The target was a CheW-like domain-containing protein from Desulfitobacteriaceae, of which this sequence may represent a single domain: MKQYIEFTLGHESYAIGIGYVREIIKPIKITKLVGAPEFIKGVSKVRNEVITIIDLHQKFNIDSAFCETGESRIIILDFNSENVGLIVDNVVEILESENLESLSSIIHFEIISEIVKLEDRIIPIMNLERLFSNEVTQWLNSE

The starting binder was a 67-residue minibinder: QEFFFFDPEDYDNPRDYRLNFKLEYYKLKNEGSDLVEALVEFMREFFEEYAGEYFDENFDDFLEELQ

Folding the sequences together gives this model.
Amino acid sequence: MKQYIEFTLGHESYAIGIGYVREIIKPIKITKLVGAPEFIKGVSKVRNEVITIIDLHQKFNIDSAFCETGESRIIILDFNSENVGLIVDNVVEILESENLESLSSIIHFEIISEIVKLEDRIIPIMNLERLFSNEVTQWLNSE
Amino acid sequence: QEFFFFDPEDYDNPRDYRLNFKLEYYKLKNEGSDLVEALVEFMREFFEEYAGEYFDENFDDFLEELQ
Repeated sequence: MKQYIEFTLGHESYAIGIGYVREIIKPIKITKLVGAPEFIKGVSKVRNEVITIIDLHQKFNIDSAFCETGESRIIILDFNSENVGLIVDNVVEILESENLESLSSIIHFEIISEIVKLEDRIIPIMNLERLFSNEVTQWLNSE
Repeated sequence: QEFFFFDPEDYDNPRDYRLNFKLEYYKLKNEGSDLVEALVEFMREFFEEYAGEYFDENFDDFLEELQ
């Protein structure tokens, strides 16, 4: 039995294994960074840490930019000692499941390689290793 | 407490507290951490301090759901 955080981007649900998640918070002021790529929403100060806020709406072909609401959340990641958070439209619940399936190699997406099957729906699992092996990681390391 | 990031300013409704507690509980349990009991006691005190303001259930029922 494994646990996942279910969250939404637009109308679509996604999941992240809880081992990659540090904390879930309400959005706080995000300071834009001059010259940052579009997927870098900016930075936020959480207690004594500066967290880089990533917005995946465009990368997942969600046709509008993130629009903050009372349901919006930041998922602060626990991955490779990076100070990074994902801004999402809503955090739905913590899922438990044993029903994991790998996608066929023919239909693998860059970031999605597995799914969770639930009784009434299927939820894609975000692969953070793949997410951070591309433009995100290069920008974070380009100092 | 640094290992339990429950700052009241970061959370203003019961759902956020429940989500983050469940998150921390599962993470510690899955790691085999000896901090699980410390977290449970911290959450018990939190539920008792904020009962009626943020939670409709008692702590024992909530904990039973997780175990």

The site lay largely on β-strands and neighbouring loops of the target. It combined hydrophobic residues (including I18, V21, I24, I25, V46 and I94) with charged ones (including E23, K26, R47, R73 and E93), and the binder met it with its N-terminal loop and first helix. Nothing was tested at the bench: all structures and effects on binding were computed.

## Mutant 1: position 11

Y11→L left the predicted hold on the target about as it was in the starting design. In the binder's loop, Y11 had hydrogen-bonded to target E23, whereas leucine, lacking a hydroxyl, made no lasting contact. That bond appeared dispensable, but the change was not kept.

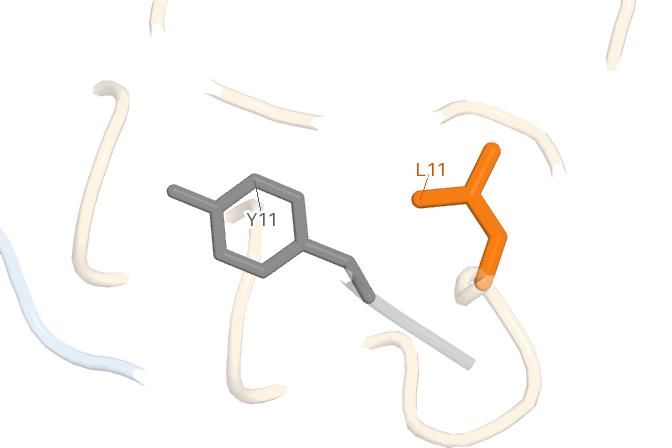
Y11→L, with the old binder overlaid on the new pose, the old side chain gray and the new orange; target residues, blue in the close-ups, are too distant to appear here. Throughout, dashed lines are the polar contacts of just the one model drawn; a bond that most other predictions lack is treated as absent in the text.

## Mutant 2: tyrosine at 19

Compared with the starting design, the binder carrying L19→Y showed a loss of predicted affinity. L19, in the first helix, had rested against target E93; tyrosine lay against I24 and V91 instead, and binder D12 stopped packing against target K26. The ring may have been too bulky to sit there without disturbing its neighbours.

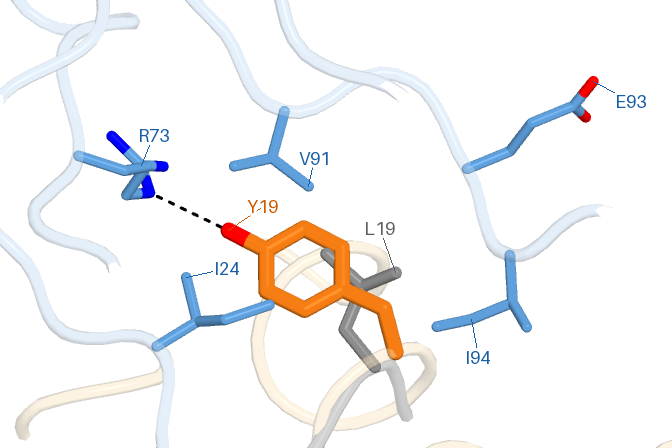
L19→Y with target I24, R73, V91, E93 and I94.

## Mutant 3: alanine at 19

Given L19→A, predicted binding dropped. Alanine only grazed target I24 and I94, and binder R15 lost its hydrogen bond to the target V91 backbone. Together with the tyrosine result, this suggested a space suited to a medium-sized side chain.

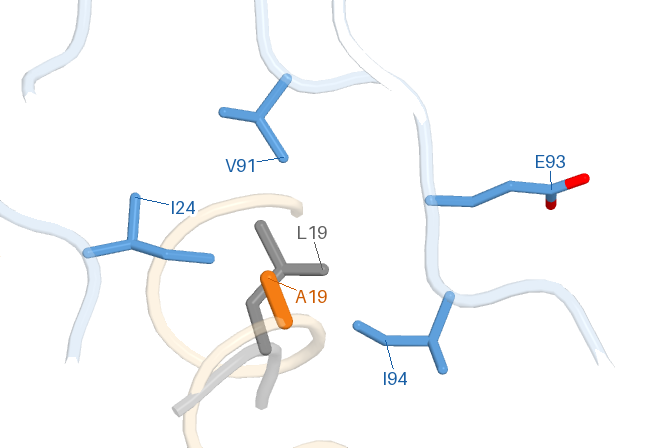
L19→A with target I24, V91, E93 and I94.

## Mutant 4: positions 5 and 15

Adding F5→Q + R15→E was predicted to make little difference. Glutamine largely gave up the packing of loop residue F5 against target R47. In the first helix, glutamate lost the bond from R15 to the target V91 backbone but also removed a positive charge near target R73, so the effects may have cancelled.

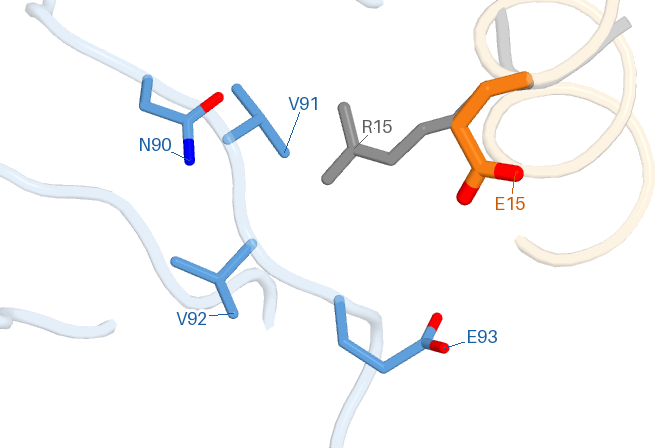
R15→E with target N90, V91, V92 and E93.

## Mutant 5: position 10

D10→Y helped binding in the model. The loop aspartate had formed a salt bridge with target R47 but sat near the like charge of E23. Tyrosine lay against target I25, I28, V46 and R47, hydrogen-bonded to the R47 backbone, and paired its own backbone with that of K26. Covering this largely hydrophobic patch and relieving the repulsion probably outweighed the lost salt bridge. This became the best design so far.

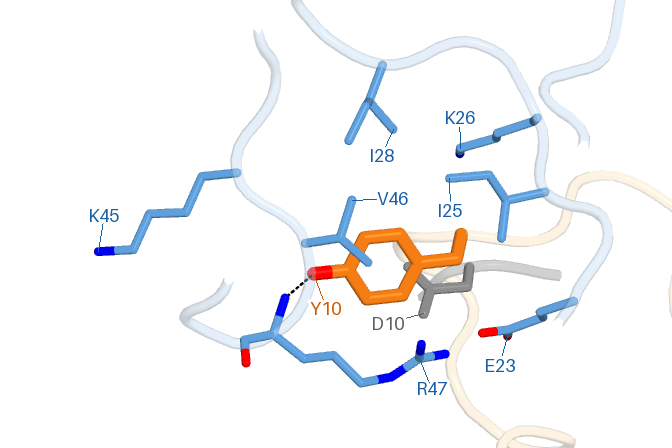
D10→Y with target E23, I25, K26, I28, V46 and R47.

## Mutant 6: positions 10 and 22

Y10→Q + K22→Y left the modelled hold far looser than in the best design so far. Glutamine kept the contact with target I25 and the backbone bond to K26, but lost I28, V46 and R47. In the first helix, tyrosine at 22 touched target I94 as lysine had. The uncovered patch was the likelier cause, although the changes were not separated.

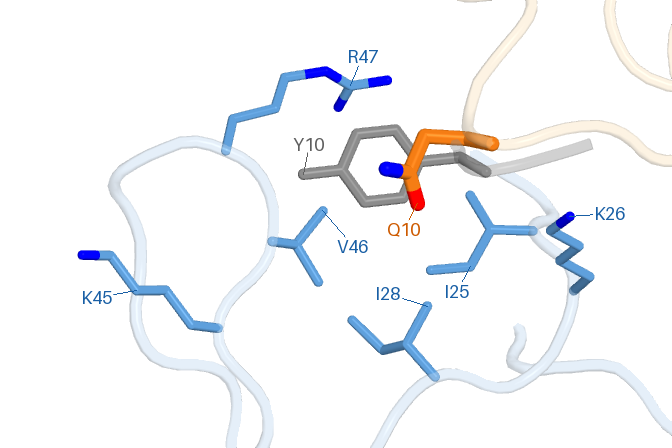
Y10→Q with target I25, K26, I28, V46 and R47.

## Mutant 7: positions 5 and 42

The binder carrying F5→D + F42→Y showed a gain in predicted affinity. Neither position 5 in the loop nor position 42 in the second helix was in sustained contact with the target, before or after, so the contacts did not explain the gain. Both changes were carried forward alongside Y10.

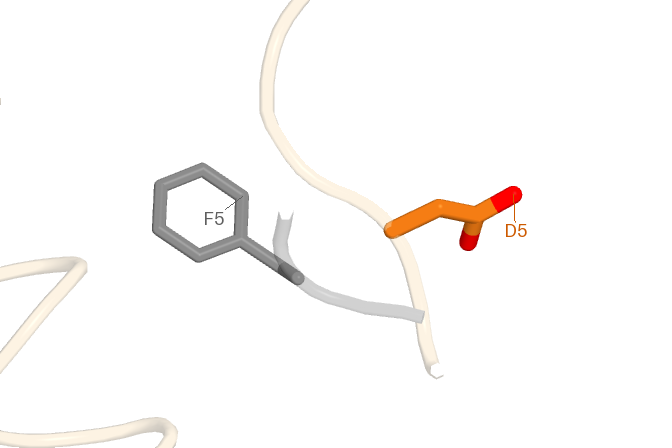
F5→D, with no target residue near enough to draw.

## Mutant 8: positions 7, 12 and 23

With D7→K + D12→N + L23→F, computed binding fell sharply. In the loop, lysine lost a glancing contact with target R47, and asparagine replaced the salt bridges to target K26 and R73 with a hydrogen bond to R73. In the first helix, phenylalanine left target I18 and spread along V21 to I24. Lost charge pairing, an oversized ring or both could have been responsible; new bonds from binder D5 to target R47 did not make up the difference.

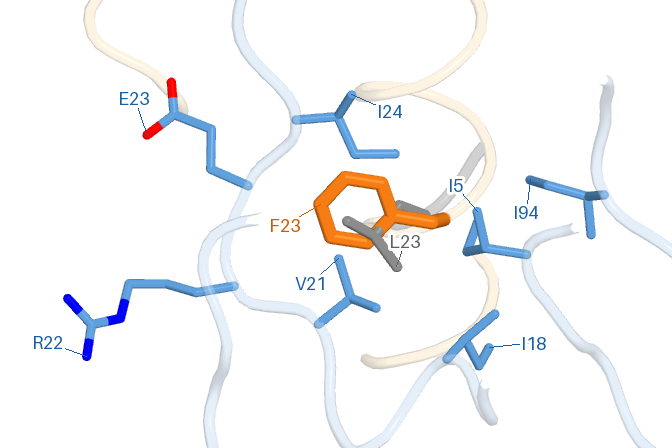
L23→F with target I18, V21, R22, E23 and I24.

## Mutant 9: positions 38, 40 and 53

A38→E + V40→I + E53→D was expected to leave binding essentially unchanged. These positions, in the second and third helices, lay off the interface. Binder D12 lost its salt bridge to target R73 without evident cost, and the changes were not adopted.

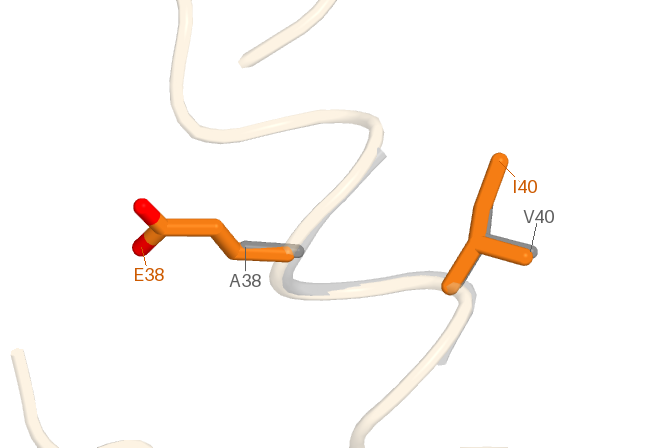
A38→E + V40→I, with no target residue within drawing range.

## Mutant 10: positions 3, 40 and 52

F3→L + V40→I + G52→P improved predicted binding. None of these residues, in the loop, second helix and third helix respectively, engaged the target. Elsewhere, binder E9 took over from P8 a backbone hydrogen bond to target K26, and binder Y11 settled against target E23. A subtle repositioning of the loop was plausible, but no single change could be credited. This became the best design so far.

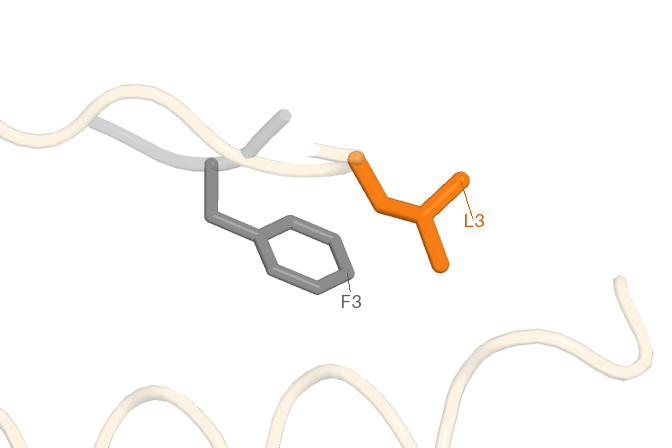
F3→L, with the old binder overlaid on the new pose and no target residue near enough to draw.

## Mutant 11: positions 15 and 23

R15→K + L23→A loosened the predicted hold relative to the best design so far. Lysine preserved the hydrogen bonds to the backbone of target V91 and V92, while alanine retained I18 but no longer reached V21. Underfilling this hydrophobic spot seemed the more likely cause.

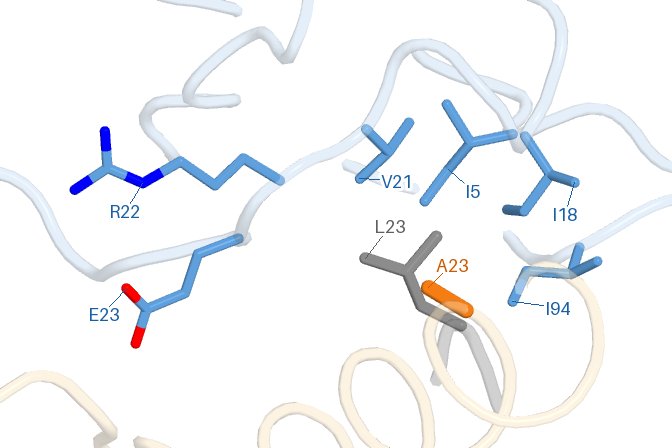
L23→A with target I5, I18, V21 and I94.

## Mutant 12: valine at 19

The binder carrying L19→V showed no real change in predicted affinity. Valine nestled against target I24 and I94 in place of V91 and E93. Binder K22 lost its salt bridge to target E93, and R15 exchanged its bond to target V92 for a salt bridge with E71. Unlike alanine, valine apparently had enough bulk for the space, but leucine was retained.

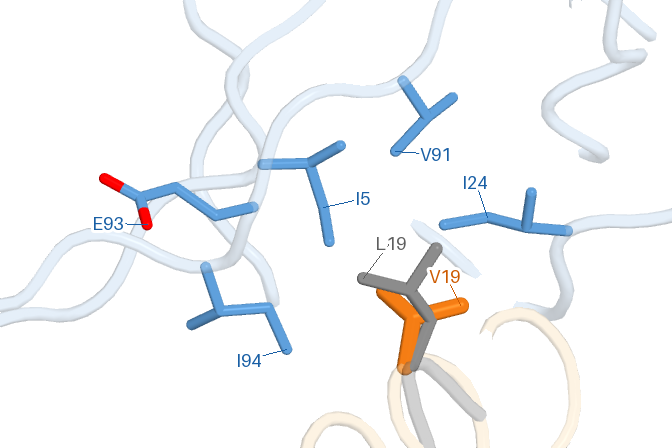
L19→V with target I24, V91, E93 and I94.

## Mutant 13: positions 9 and 23

Given E9→Q + L23→V, modelled binding stayed roughly level. The bond from loop position 9 to target K26 used the binder's backbone and survived the change of side chain. Valine, like leucine, touched both target I18 and V21, which neither alanine nor phenylalanine had done. The pair was not kept.

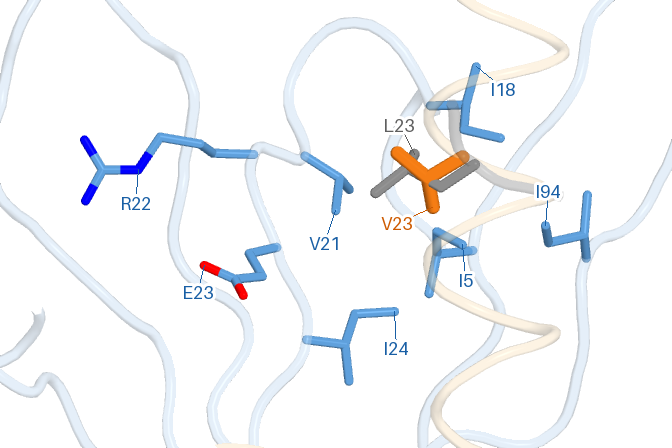
L23→V with target I5, I18, V21 and I94.

## Mutant 14: arginine at 10, proline at 19

Y10→R + L19→P was predicted to make binding much weaker. Arginine gained a salt bridge with target E23, but lost I28, V46 and the backbone bonds, and brought a positive charge close to R47. Proline, which tends to distort helices, only brushed target I24 and I94, and binder R15 let go of the target V91 and V92 backbone. Either change could have been damaging.

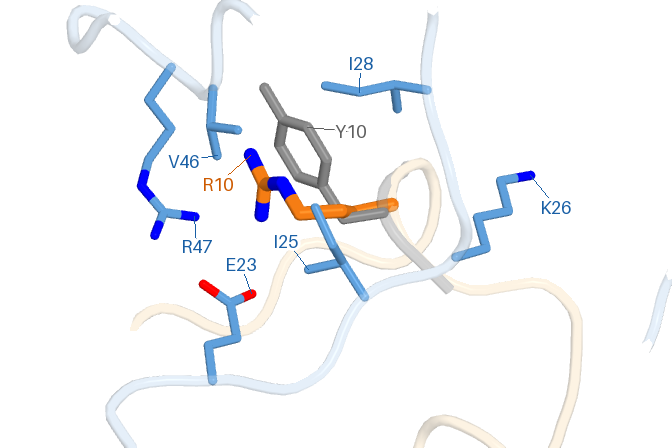
Y10→R with target E23, I25, K26, I28, V46 and R47.

## Mutant 15: positions 10 and 52

Y10→L + P52→G hindered binding in the model. Leucine still covered target I25, V46 and R47 and kept the backbone pairing with K26, but missed I28 and could not hydrogen-bond to the R47 backbone. Hydrophobicity alone may thus have been insufficient, although restoring glycine at 52, away from the target, could also have contributed.

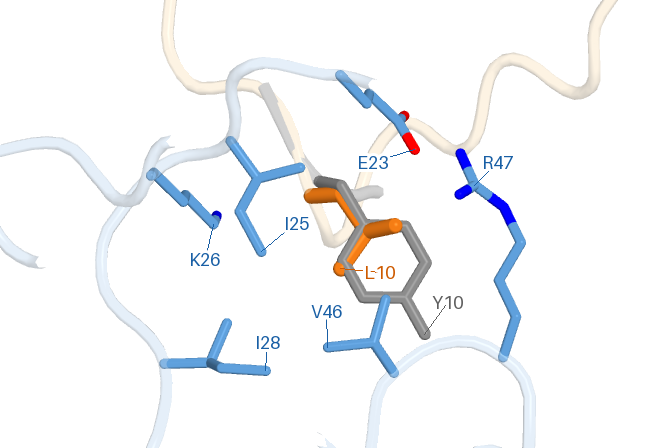
Y10→L with target I25, K26, I28, V46 and R47.

## Mutant 16: positions 10, 11 and 22

Y10→K + Y11→L + K22→R left the computed hold looser than in the best design so far. Lysine at 10 retained only target I25 and the K26 backbone bond, leucine at 11 moved from target E23 to I25, and arginine at 22 kept target I94 without the E93 salt bridge. Since Y11→L alone had been neutral in the starting design, the other changes were the likelier causes.

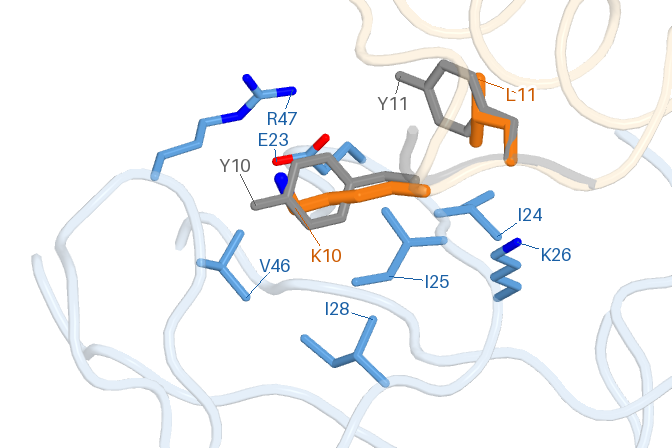
Y10→K + Y11→L with target E23, I25, K26, I28, V46 and R47.

## Mutant 17: positions 19 and 22

The binder carrying L19→A + K22→R showed reduced predicted affinity. Alanine again scarcely reached target I24 and I94, and arginine again failed to pair with E93. New salt bridges from binder D7 to target R47 and binder R15 to target E71 did not compensate. The earlier loss with L19→A alone suggested that alanine could account for the result.

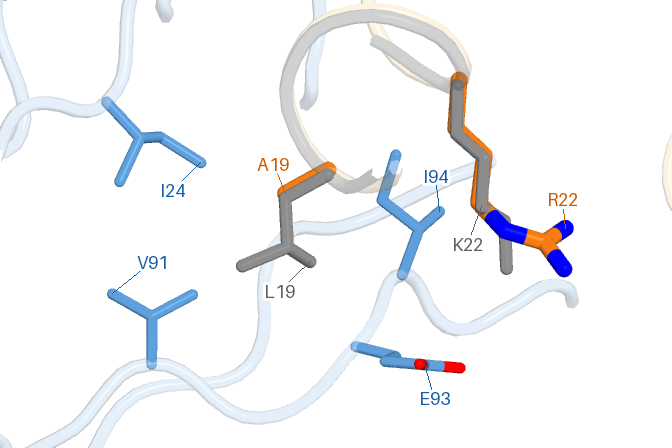
L19→A + K22→R with target I24, V91, E93 and I94.

## Mutant 18: histidine at 10, tyrosine at 19

With Y10→H + L19→Y, predicted binding declined. The smaller histidine ring hydrogen-bonded to target E23 and touched I25 and R47, but left I28 and V46 uncovered. Tyrosine at 19 bonded to the target V91 and V92 backbone, while binder K22 lost its salt bridge with target E93. The new polar bonds apparently did not repay the altered packing.

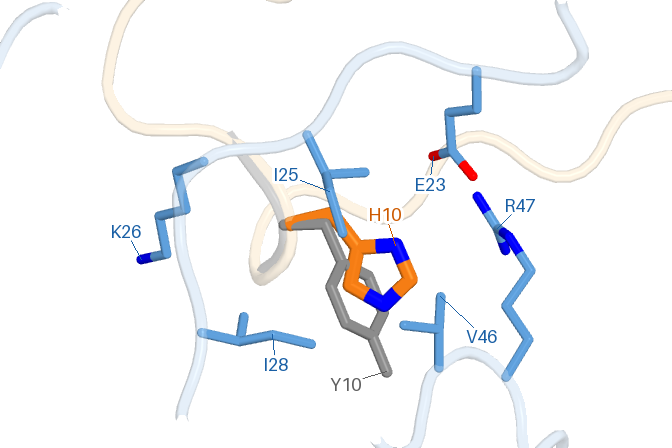
Y10→H with target E23, I25, K26, I28, V46 and R47.

## Mutant 19: positions 13, 20 and 30

N13→T + N20→P + N30→Q was expected to weaken binding greatly, and the binder could no longer be placed reliably on the target. Previously, loop residue N13 had skimmed target R73, N20 had lain against target I24 and bonded to its backbone, and N30 had hydrogen-bonded to target Q3. Proline in the middle of the first helix was the most plausible culprit, though it was not tested alone.

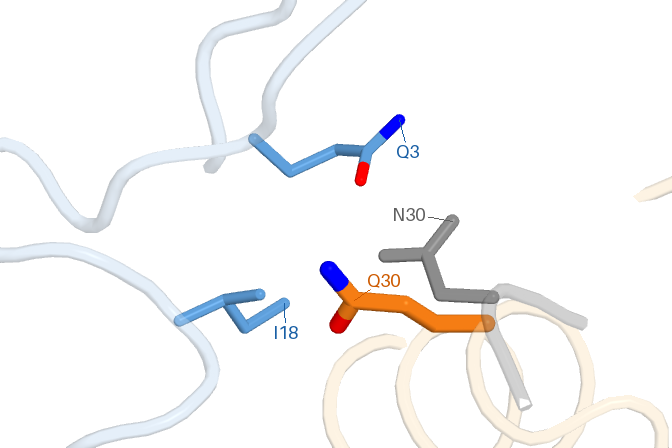
N30→Q with target Q3 and I18.

The best design overall was mutant 10, which carried F3→L + F5→D + D10→Y + V40→I + F42→Y + G52→P. It had a confidently modelled interface and was predicted to bind far better than the start.

Its sequence was: QELFDFDPEYYDNPRDYRLNFKLEYYKLKNEGSDLVEALIEYMREFFEEYAPEYFDENFDDFLEELQ

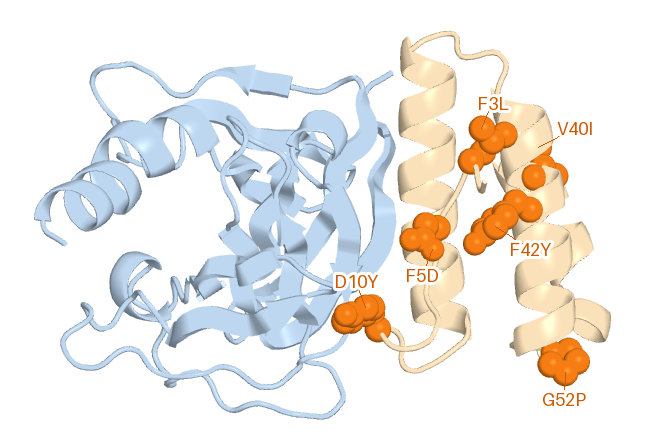
The final complex, with the target pale blue, the binder pale orange and side chains that differ from the start as orange spheres.

Against this target, the predictions favored above all a tyrosine at binder position 10, able to cover target I25, I28, V46 and R47 while hydrogen-bonding to the R47 backbone. Every mutant that replaced it fared worse, although each carried other changes too. Along the first helix, they favored medium-sized aliphatic side chains, leucine or valine, at 19 (near target I24, V91, E93 and I94) and 23 (against I18 and V21).

Around these positions, the best design paired binder D12 with target K26 and R73, D16 with R73, K22 with E93 and K27 with D78. Binder R15, N20, Y26 and N30 hydrogen-bonded to target V91 and V92, I24, E96 and Q3, respectively. None of these positions was changed alone, so their individual worth remained uncertain, while 9 and 11 appeared tolerant. The predictions argued against alanine or aromatic rings at 19 and 23, proline in the first helix, and trading the packing at position 10 for a charged or polar contact.